Side-chain edits in a minibinder against a Bacteroidales LytTR-type protein

The binder covers a surface of helices and loops on its target, an HTH LytTR-type domain-containing protein from Bacteroidales. Leucines and isoleucines on the helices form a hydrophobic patch, charged residues lie nearby, and the loops offer backbone groups for hydrogen bonds.

Target sequence: MCQNKSIMATGFLYLNTRNELIRLDCSKIVYMEGDGNYTNIVLVNKQKVAVCMNLSNMQQFISESLRERASIFARIGKRFIVNLNFIYKVQPLLQSLVVTDGVHFTFQLGISKEALKQLKDILVGRVPDRTQINVG

The binder is a helical protein of 89 residues, with this starting sequence: MTPQEKLRKAMENPEFRRLLEEYQMEHGKLLGQLLNAKSKEEYRRKLRELIKAARKYAKKFAKYPGGDVYEQQVLQWIEIFEAAEKKQQ

Structure prediction before any mutation:
């Protein structure tokens, strides 16, 4: 029987494609961007990993693979899945979501005003009535 | 001296890196659950969980040289969450 106490603290995403197995530390993923039938995964070291899977399928895969840990990622707008830990500025009028670790990277993601307003409203306590937010 | 230099110093410590990863997993999980809350009661409960976790980690970050950069970021989150909680009654 394997020891598994604290080993699950970091969480890993295993992407098994036709030609490769890719093992990604979820804490090192900043965001994912859909590009037709591909998803580009951007890491904290600014490298990109392209996976032949559209963003909706990626979202479902993350949910099934990571269970509770999947909640660190959120679909924001049509084109992005974002690691919520790196959110720095939510700017609906500028159609800009800024993500950073304060040291190594800063990215500005172009996202619709409507999606960013919903995100900002939730964060500042303006919760919609019954419709639960899928900011996307 | 600068916040960036302080954080680089803290990141040299493997224990601080593990603490940061632990915080990010817990904080990110709770924040995602907040975004997916299905009722105002659930939303308020998640805010309280977020505030409680944030206070725990702010104290831990403060113990490391240069960790006060993350402590300050966490305290800013707490201000936002406490204001949001007051709006929920």
């Amino acid at each position: 029987m394997c020891q598994n106490k604290s080993i699950m603290a970091t969480g890993f995403l295993y992407l098994n494609t036709r030609n490769e197995l890719i093992r990604l530390d979820c804490s090192k993923i900043v965001y994912m961007e859909g590009d037709g039938n591909y998803t580009n995964i951007v890491l904290v070291n600014k490298q990109k990993v392209a996976v032949c899977m559209n963003l909706s399928n990626m979202q479902q895969f993350i949910s099934e693979s990571l269970r509770e840990r999947a909640s660190i990622f959120a679909r924001i707008g049509k084109r992005f899945i974002v690691n919520l830990n790196f959110i720095y500025k939510v700017q609906p009028l500028l159609q800009s979501l800024v993500v950073t670790d304060g040291v190594h990277f800063t990215f500005q993601l172009g996202i619709s005003k409507e999606a960013l307003k919903q995100l900002k409203d939730i964060l500042v306590g303006r919760v919609p009535d019954r419709t639960q937010i899928n900011v996307g | 001296m600068t916040p960036q230099e302080k954080l680089r110093k803290a990141m040299e410590n493997p224990e601080f890196r593990r603490l940061l990863e632990e915080y990010q997993m817990e904080h990110g999980k709770l924040l995602g659950q907040l975004l997916n809350a299905k009722s105002k009661e659930e939303y308020r409960r998640k805010l309280r969980e977020l505030i409680k976790a944030a206070r725990k980690y702010a104290k831990k970050f403060a113990k490391y040289p240069g960790g006060d950069v993350y402590e300050q970021q966490v305290l800013q989150w707490i201000e936002i969450f406490e204001a949001a909680e007051k709006k929920q009654q």

Its helix 2 lies across target L84 and N85, helices 3 and 4 meet the stretch from target I122 to V127, and helix 1 reaches target V103. Residues belong to the binder unless marked as the target's. All structures and outcomes here are computed, and none is measured. Each variant is made from and compared with the current lead, the best design so far, beginning with the starting sequence.

Together, K29I and A84L are predicted to make the binder bind far worse. In the current lead, K29 on helix 2 forms a salt bridge with target E68, and A84 on helix 4 rests against target V124. The variant cannot be placed reliably on the target, so either the lost charge or the added bulk could be responsible.

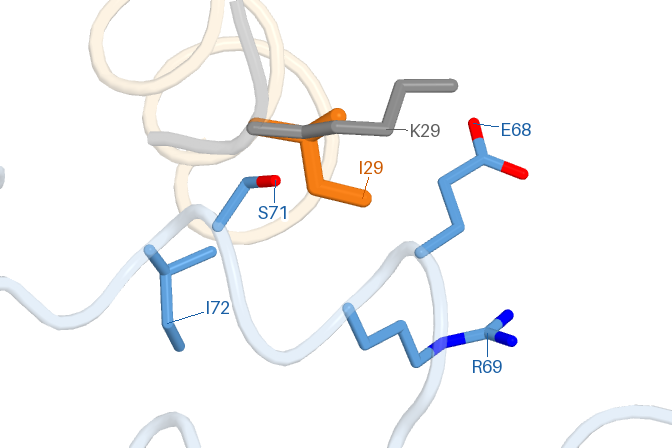
K29I, with the old side chain in gray, the new one in orange, and target E68, R69, S71 and I72 in blue. Here and below, any dashes link polar atoms that lie close in one sampled model; some don't hold up in repeat predictions, and the text doesn't count them.

The model suggests that L31M leaves affinity lower than before. L31 on helix 2 sits against target L84, and methionine keeps that contact while also reaching target L123. The extra reach may not repay the cost of ordering a more flexible side chain.

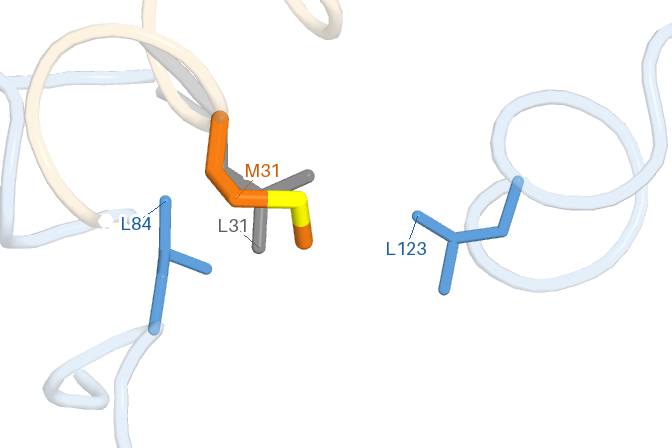
L31M beside target L84 and L123.

Predicted affinity following G28Y turns out far lower. G28 on helix 2 hydrogen bonds through its backbone to target N85, and the tyrosine variant has no dependable binding position. Glycine probably lets the helix approach too closely to leave room for a ring.

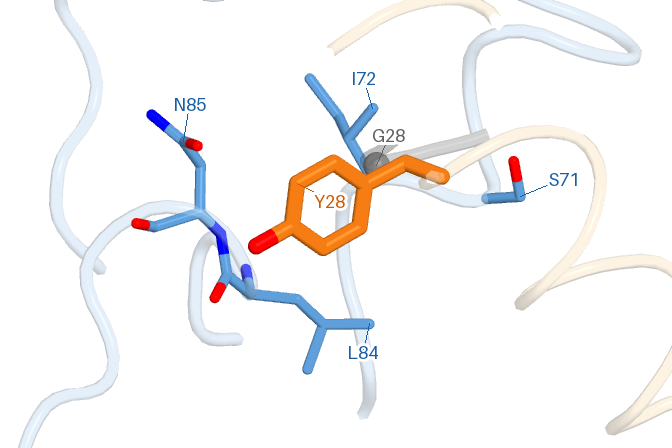
G28Y with target S71, I72, L84 and N85.

For R8K with K40I, the computed verdict is worsened binding. Neither arginine nor lysine at position 8 on helix 1 holds a lasting contact. K40 on helix 3 grazes target V127, and isoleucine grazes both target V127 and R130. These marginal contacts do not explain the loss.

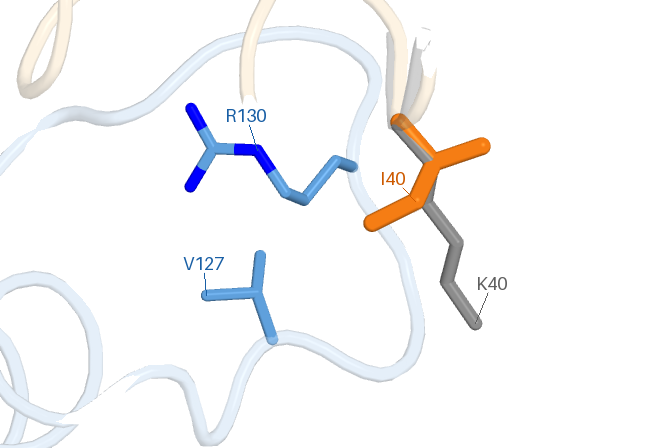
K40I near target V127 and R130.

With Q24M and I80E, predicted binding goes down sharply. Q24 on helix 2 lies against target N85, while I80 on helix 4 brushes target L123. The variant yields no trustworthy complex. A charge beside the hydrophobic patch could be costly, but this pair alone cannot separate the edits.

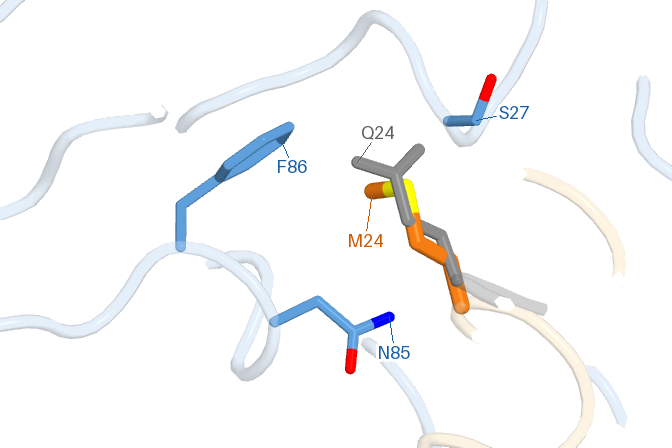
Q24M with target S27, N85 and F86.

Q24M alone is predicted to make the binder bind better. Methionine keeps the contact and backbone hydrogen bond with target N85 and adds target S27 and F86, while L35 gains target L123. A flexible nonpolar chain appears to suit the surface by the aromatic ring better than an amide does. This also points to I80E as the problem in the previous pair. Q24M is carried forward into the current lead.

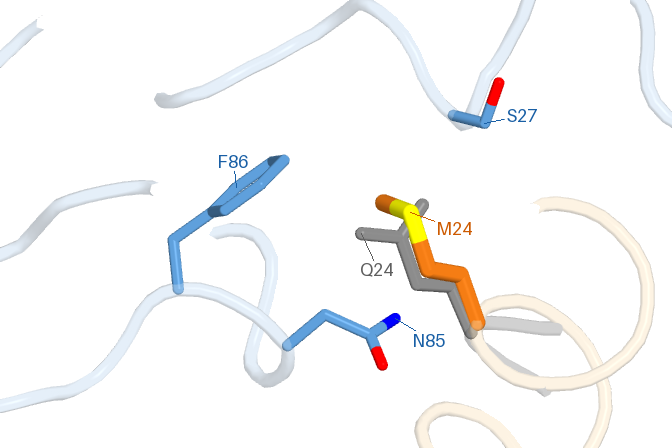
Q24M as a single edit, with target S27, N85 and F86.

The model suggests that E22Y with M25Q, both on helix 2, lowers affinity. Tyrosine reaches target A9 where glutamate had no stable partner. M25 lies against target R69 and I72, whereas glutamine keeps the former and trades the latter for target A9. Elsewhere, E21 gains target T10, and K40 loses a salt bridge to target D129. The lost hydrophobic contact may matter, although neither edit is isolated.

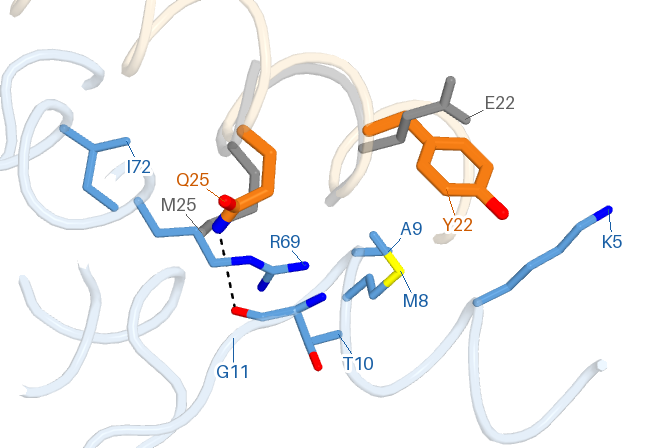
M25Q and E22Y with target residues including A9, T10, R69 and I72.

Computed affinity following M11L and K29I turns out higher. On helix 1, M11 has no persistent contact, and leucine lightly touches target V103 and H104. K29, which in the current lead only makes a backbone hydrogen bond to target S71, gives way to an isoleucine lying against target E68 and R69, plausibly along their nonpolar stems. E21 also moves clear of the like-charged target D25, though M25 loses target I72 and L35 loses target L123. The credit cannot be divided, and both edits join the current lead.

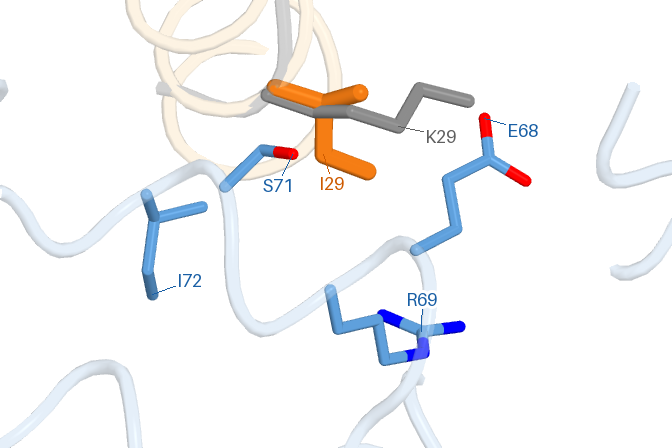
K29I among target E68, R69, S71 and I72.

The predicted verdict on Y43K is greatly worsened binding. Y43 on helix 3 nestles against target I122, G125 and V127 and hydrogen bonds to the backbone of target I122 and G125. With lysine, the model finds no convincing fit. Lysine can donate hydrogen bonds but presumably cannot replace the broad, rigid ring.

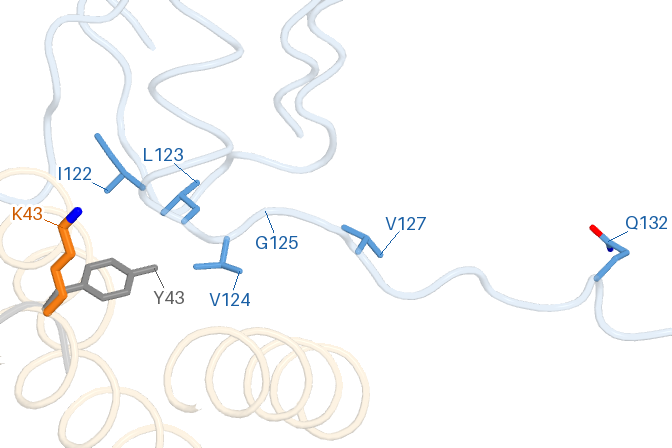
Y43K with target residues including I122, G125 and V127.

With Y43G, expected binding falls steeply. Glycine removes both the ring and the hydroxyl that engage the target, and the binder's placement is again uncertain. Since a long side chain and an absent one both fail, tyrosine's own interactions seem to anchor this end of the interface.

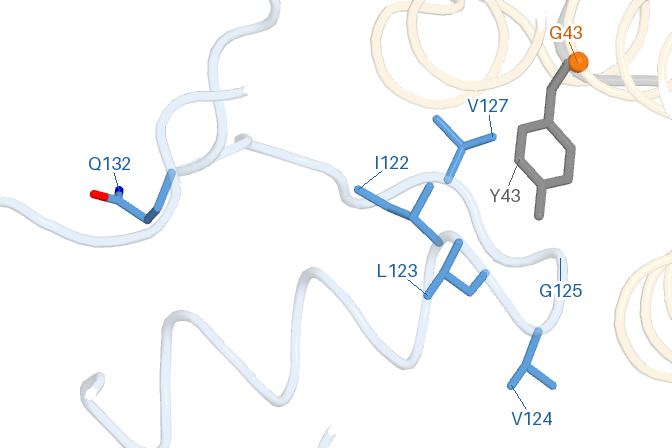
Y43G with target residues including I122, G125 and V127.

G28H and L31W together make the binder bind far worse in the model. In the current lead, G28 skims target S71, I72, L84 and N85, and L31 contacts target L84. No reliable complex emerges with the larger residues. Crowding at position 28 would agree with G28Y, but tryptophan may contribute too.

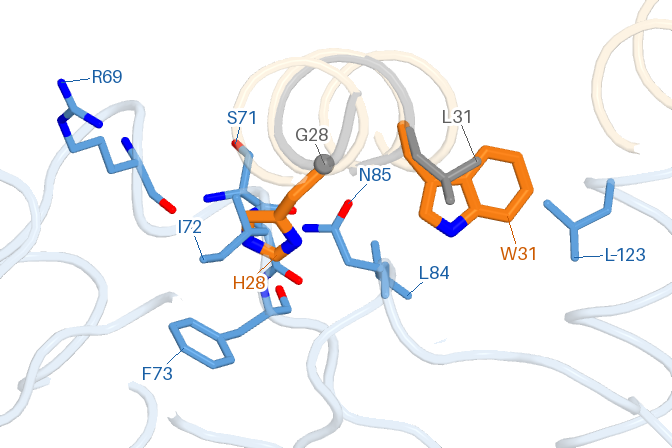
G28H and L31W laid onto the earlier design's pose, with target residues including S71, I72, L84 and N85.

The model suggests that L35F leaves affinity lower. L35 on helix 2 fits against target L84, L119 and I122. Phenylalanine retains these and adds target L123 and V135, while W77 gains target I87. The contacts alone do not explain the decline, though the ring may fit the patch less comfortably. As with L31M, touching more residues need not improve a design.

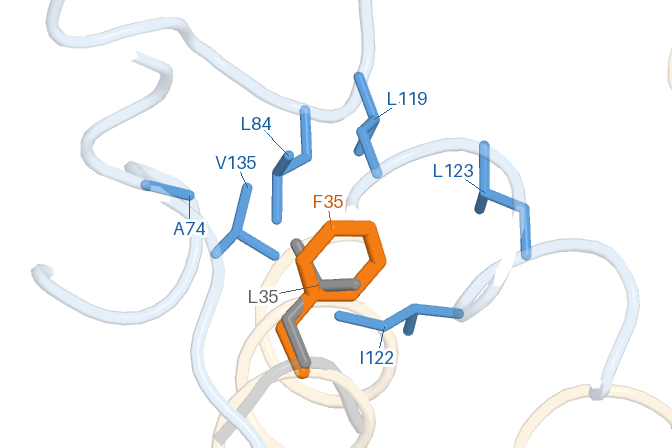
L35F with target residues including L84, L119, I122, L123 and V135.

Predicted affinity following E21L is about unchanged. E21 on helix 2 has no consistent partner in the current lead, and leucine finds target M8. Y70 gains a hydrogen bond to the backbone of target D101, but Q4 loses its hold on target V103. These changes may cancel, and the edit is not kept.

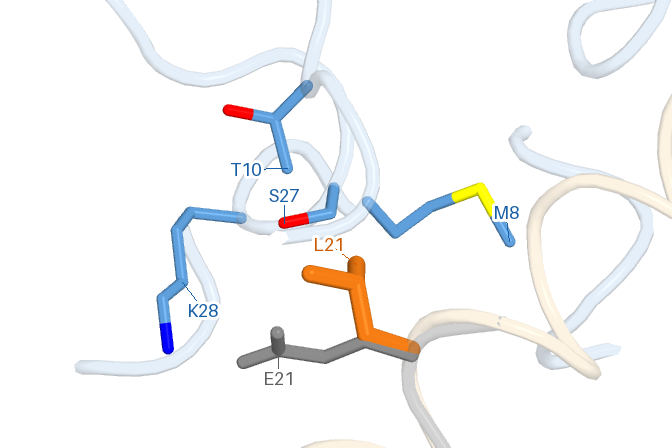
E21L near target M8, T10, S27 and K28.

For G32N with A84M, the modelled verdict is much weaker binding. G32 on helix 2 just reaches target S71 and L84, and A84 meets target V124. Both edits enlarge small residues facing the target, and the variant has no credible docked arrangement. Either could be holding the surfaces apart.

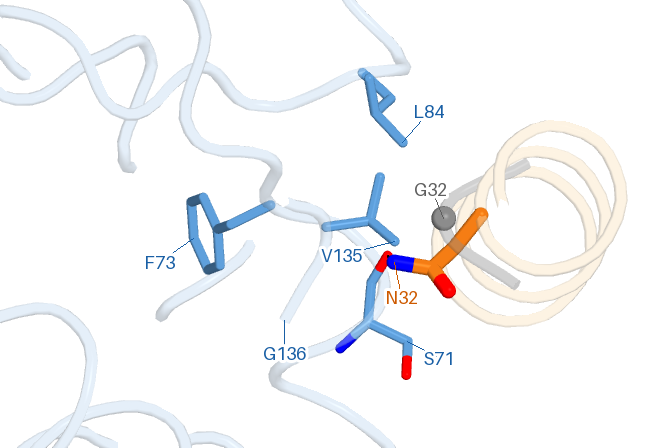
G32N with target S71, F73, L84, V135 and G136.

With L11H, predicted binding stays roughly put. Histidine makes fuller contact with target V103 and H104 than leucine does, but Q4 lets go of target V103. E21 gains a salt bridge to target K28 while approaching the like-charged target D25. The trade appears even, and the current lead keeps L11.

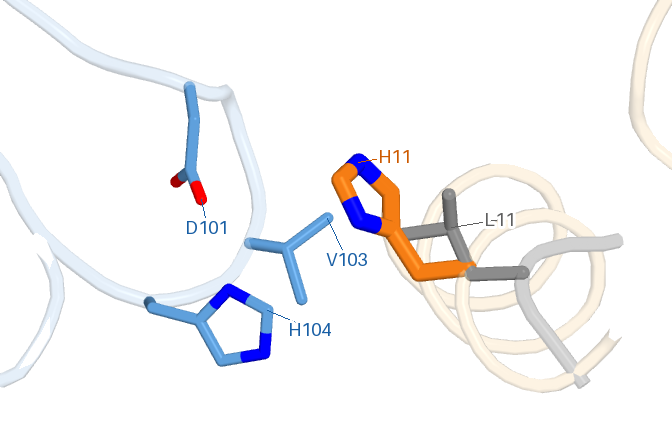
L11H beside target D101, V103 and H104.

A84L alone is predicted to make the binder bind far worse. Leucine still meets target V124, but the binder shifts. I29 loses target E68, L35 loses target L119 and K40 loses target D129, while L7 gains target H104 and M25 gains target I72. The larger residue seems to act as a wedge, which could also account for both earlier pairs that enlarge A84.

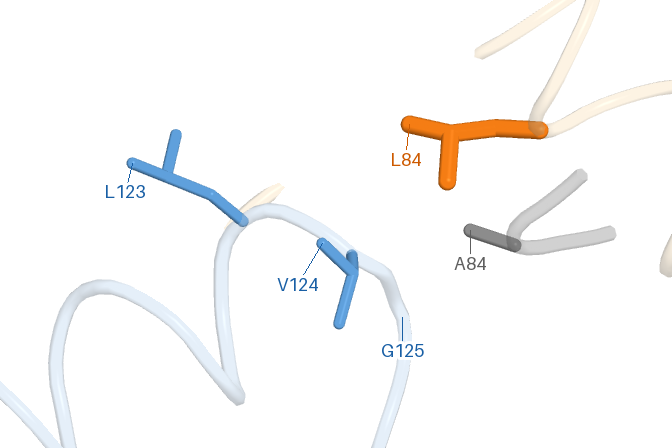
A84L with target L123, V124 and G125.

The model suggests that Q4L reduces affinity. Q4 on helix 1 touches target V103 and hydrogen bonds to its backbone. Leucine preserves the touch but cannot make the bond, which is the likely cost.

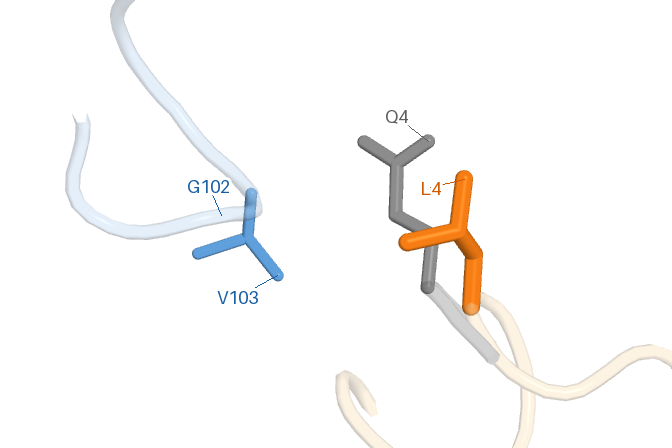
Q4L beside target G102 and V103.

Computed affinity following Y70F turns out lower. Y70 on helix 4 has a glancing contact with target D101, which lapses once the hydroxyl is gone. Q4 also loses close packing with target V103, as does K40 with target D129. A polar tip appears useful here.

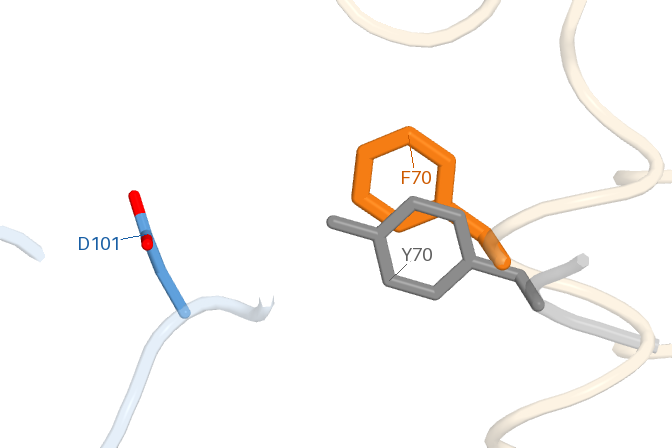
Y70F near target D101.

The predicted verdict on Y70R is improved binding. Arginine turns the glancing contact into a hydrogen bond to the backbone of target D101, and M25 regains target I72. Its long reach and hydrogen bond donors probably suit this loop, and its charge may help near an aspartate, although no salt bridge appears. Y70R is carried forward.

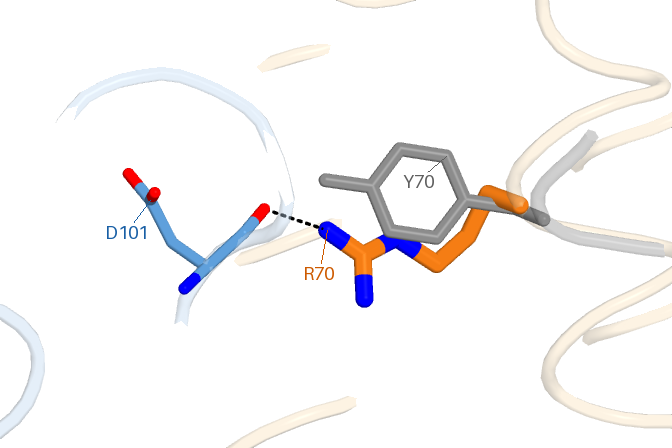
Y70R near target D101.

The best design overall combines M11L, Q24M, K29I and Y70R. It is predicted to bind far better than the start, and its interface is modelled with confidence.

Final sequence: MTPQEKLRKALENPEFRRLLEEYMMEHGILLGQLLNAKSKEEYRRKLRELIKAARKYAKKFAKYPGGDVREQQVLQWIEIFEAAEKKQQ

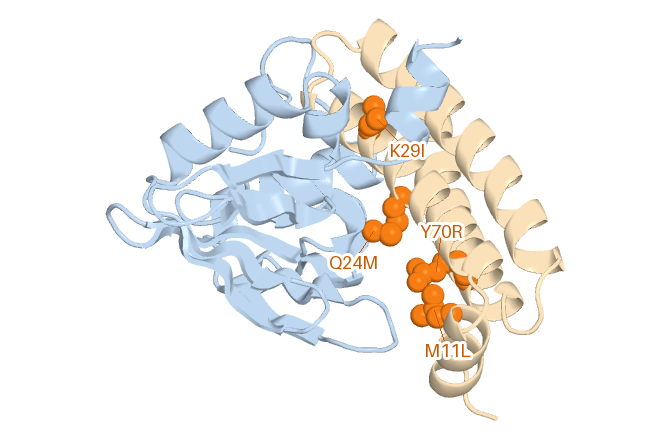
The whole final complex, with the target in pale blue, the binder in pale orange, and side chains that differ from the start as orange spheres.

The predictions favor a binder with a closely fitted, nonpolar face on helix 2. That means methionine at 24 against target N85 and F86, and leucines at 31 and 35 on the patch around target L84. M25 and I29 beside target R69 belong to the same face, though their support comes only from paired edits. Around this core, the predictions favor side chains that hydrogen bond to the target's backbone: tyrosine at 43 for target I122 and G125, glutamine at 4 for target V103, and arginine at 70 for target D101. Positions 11 and 21 tolerate some change.

The predictions also favor small residues where the surfaces come close, with glycine at 28, alanine at 84 and, less certainly, glycine at 32. They argue against bulk at those sites, against replacing the fitted leucines or Y43, against purely nonpolar side chains at 4 and 70, and probably against a negative charge at 80.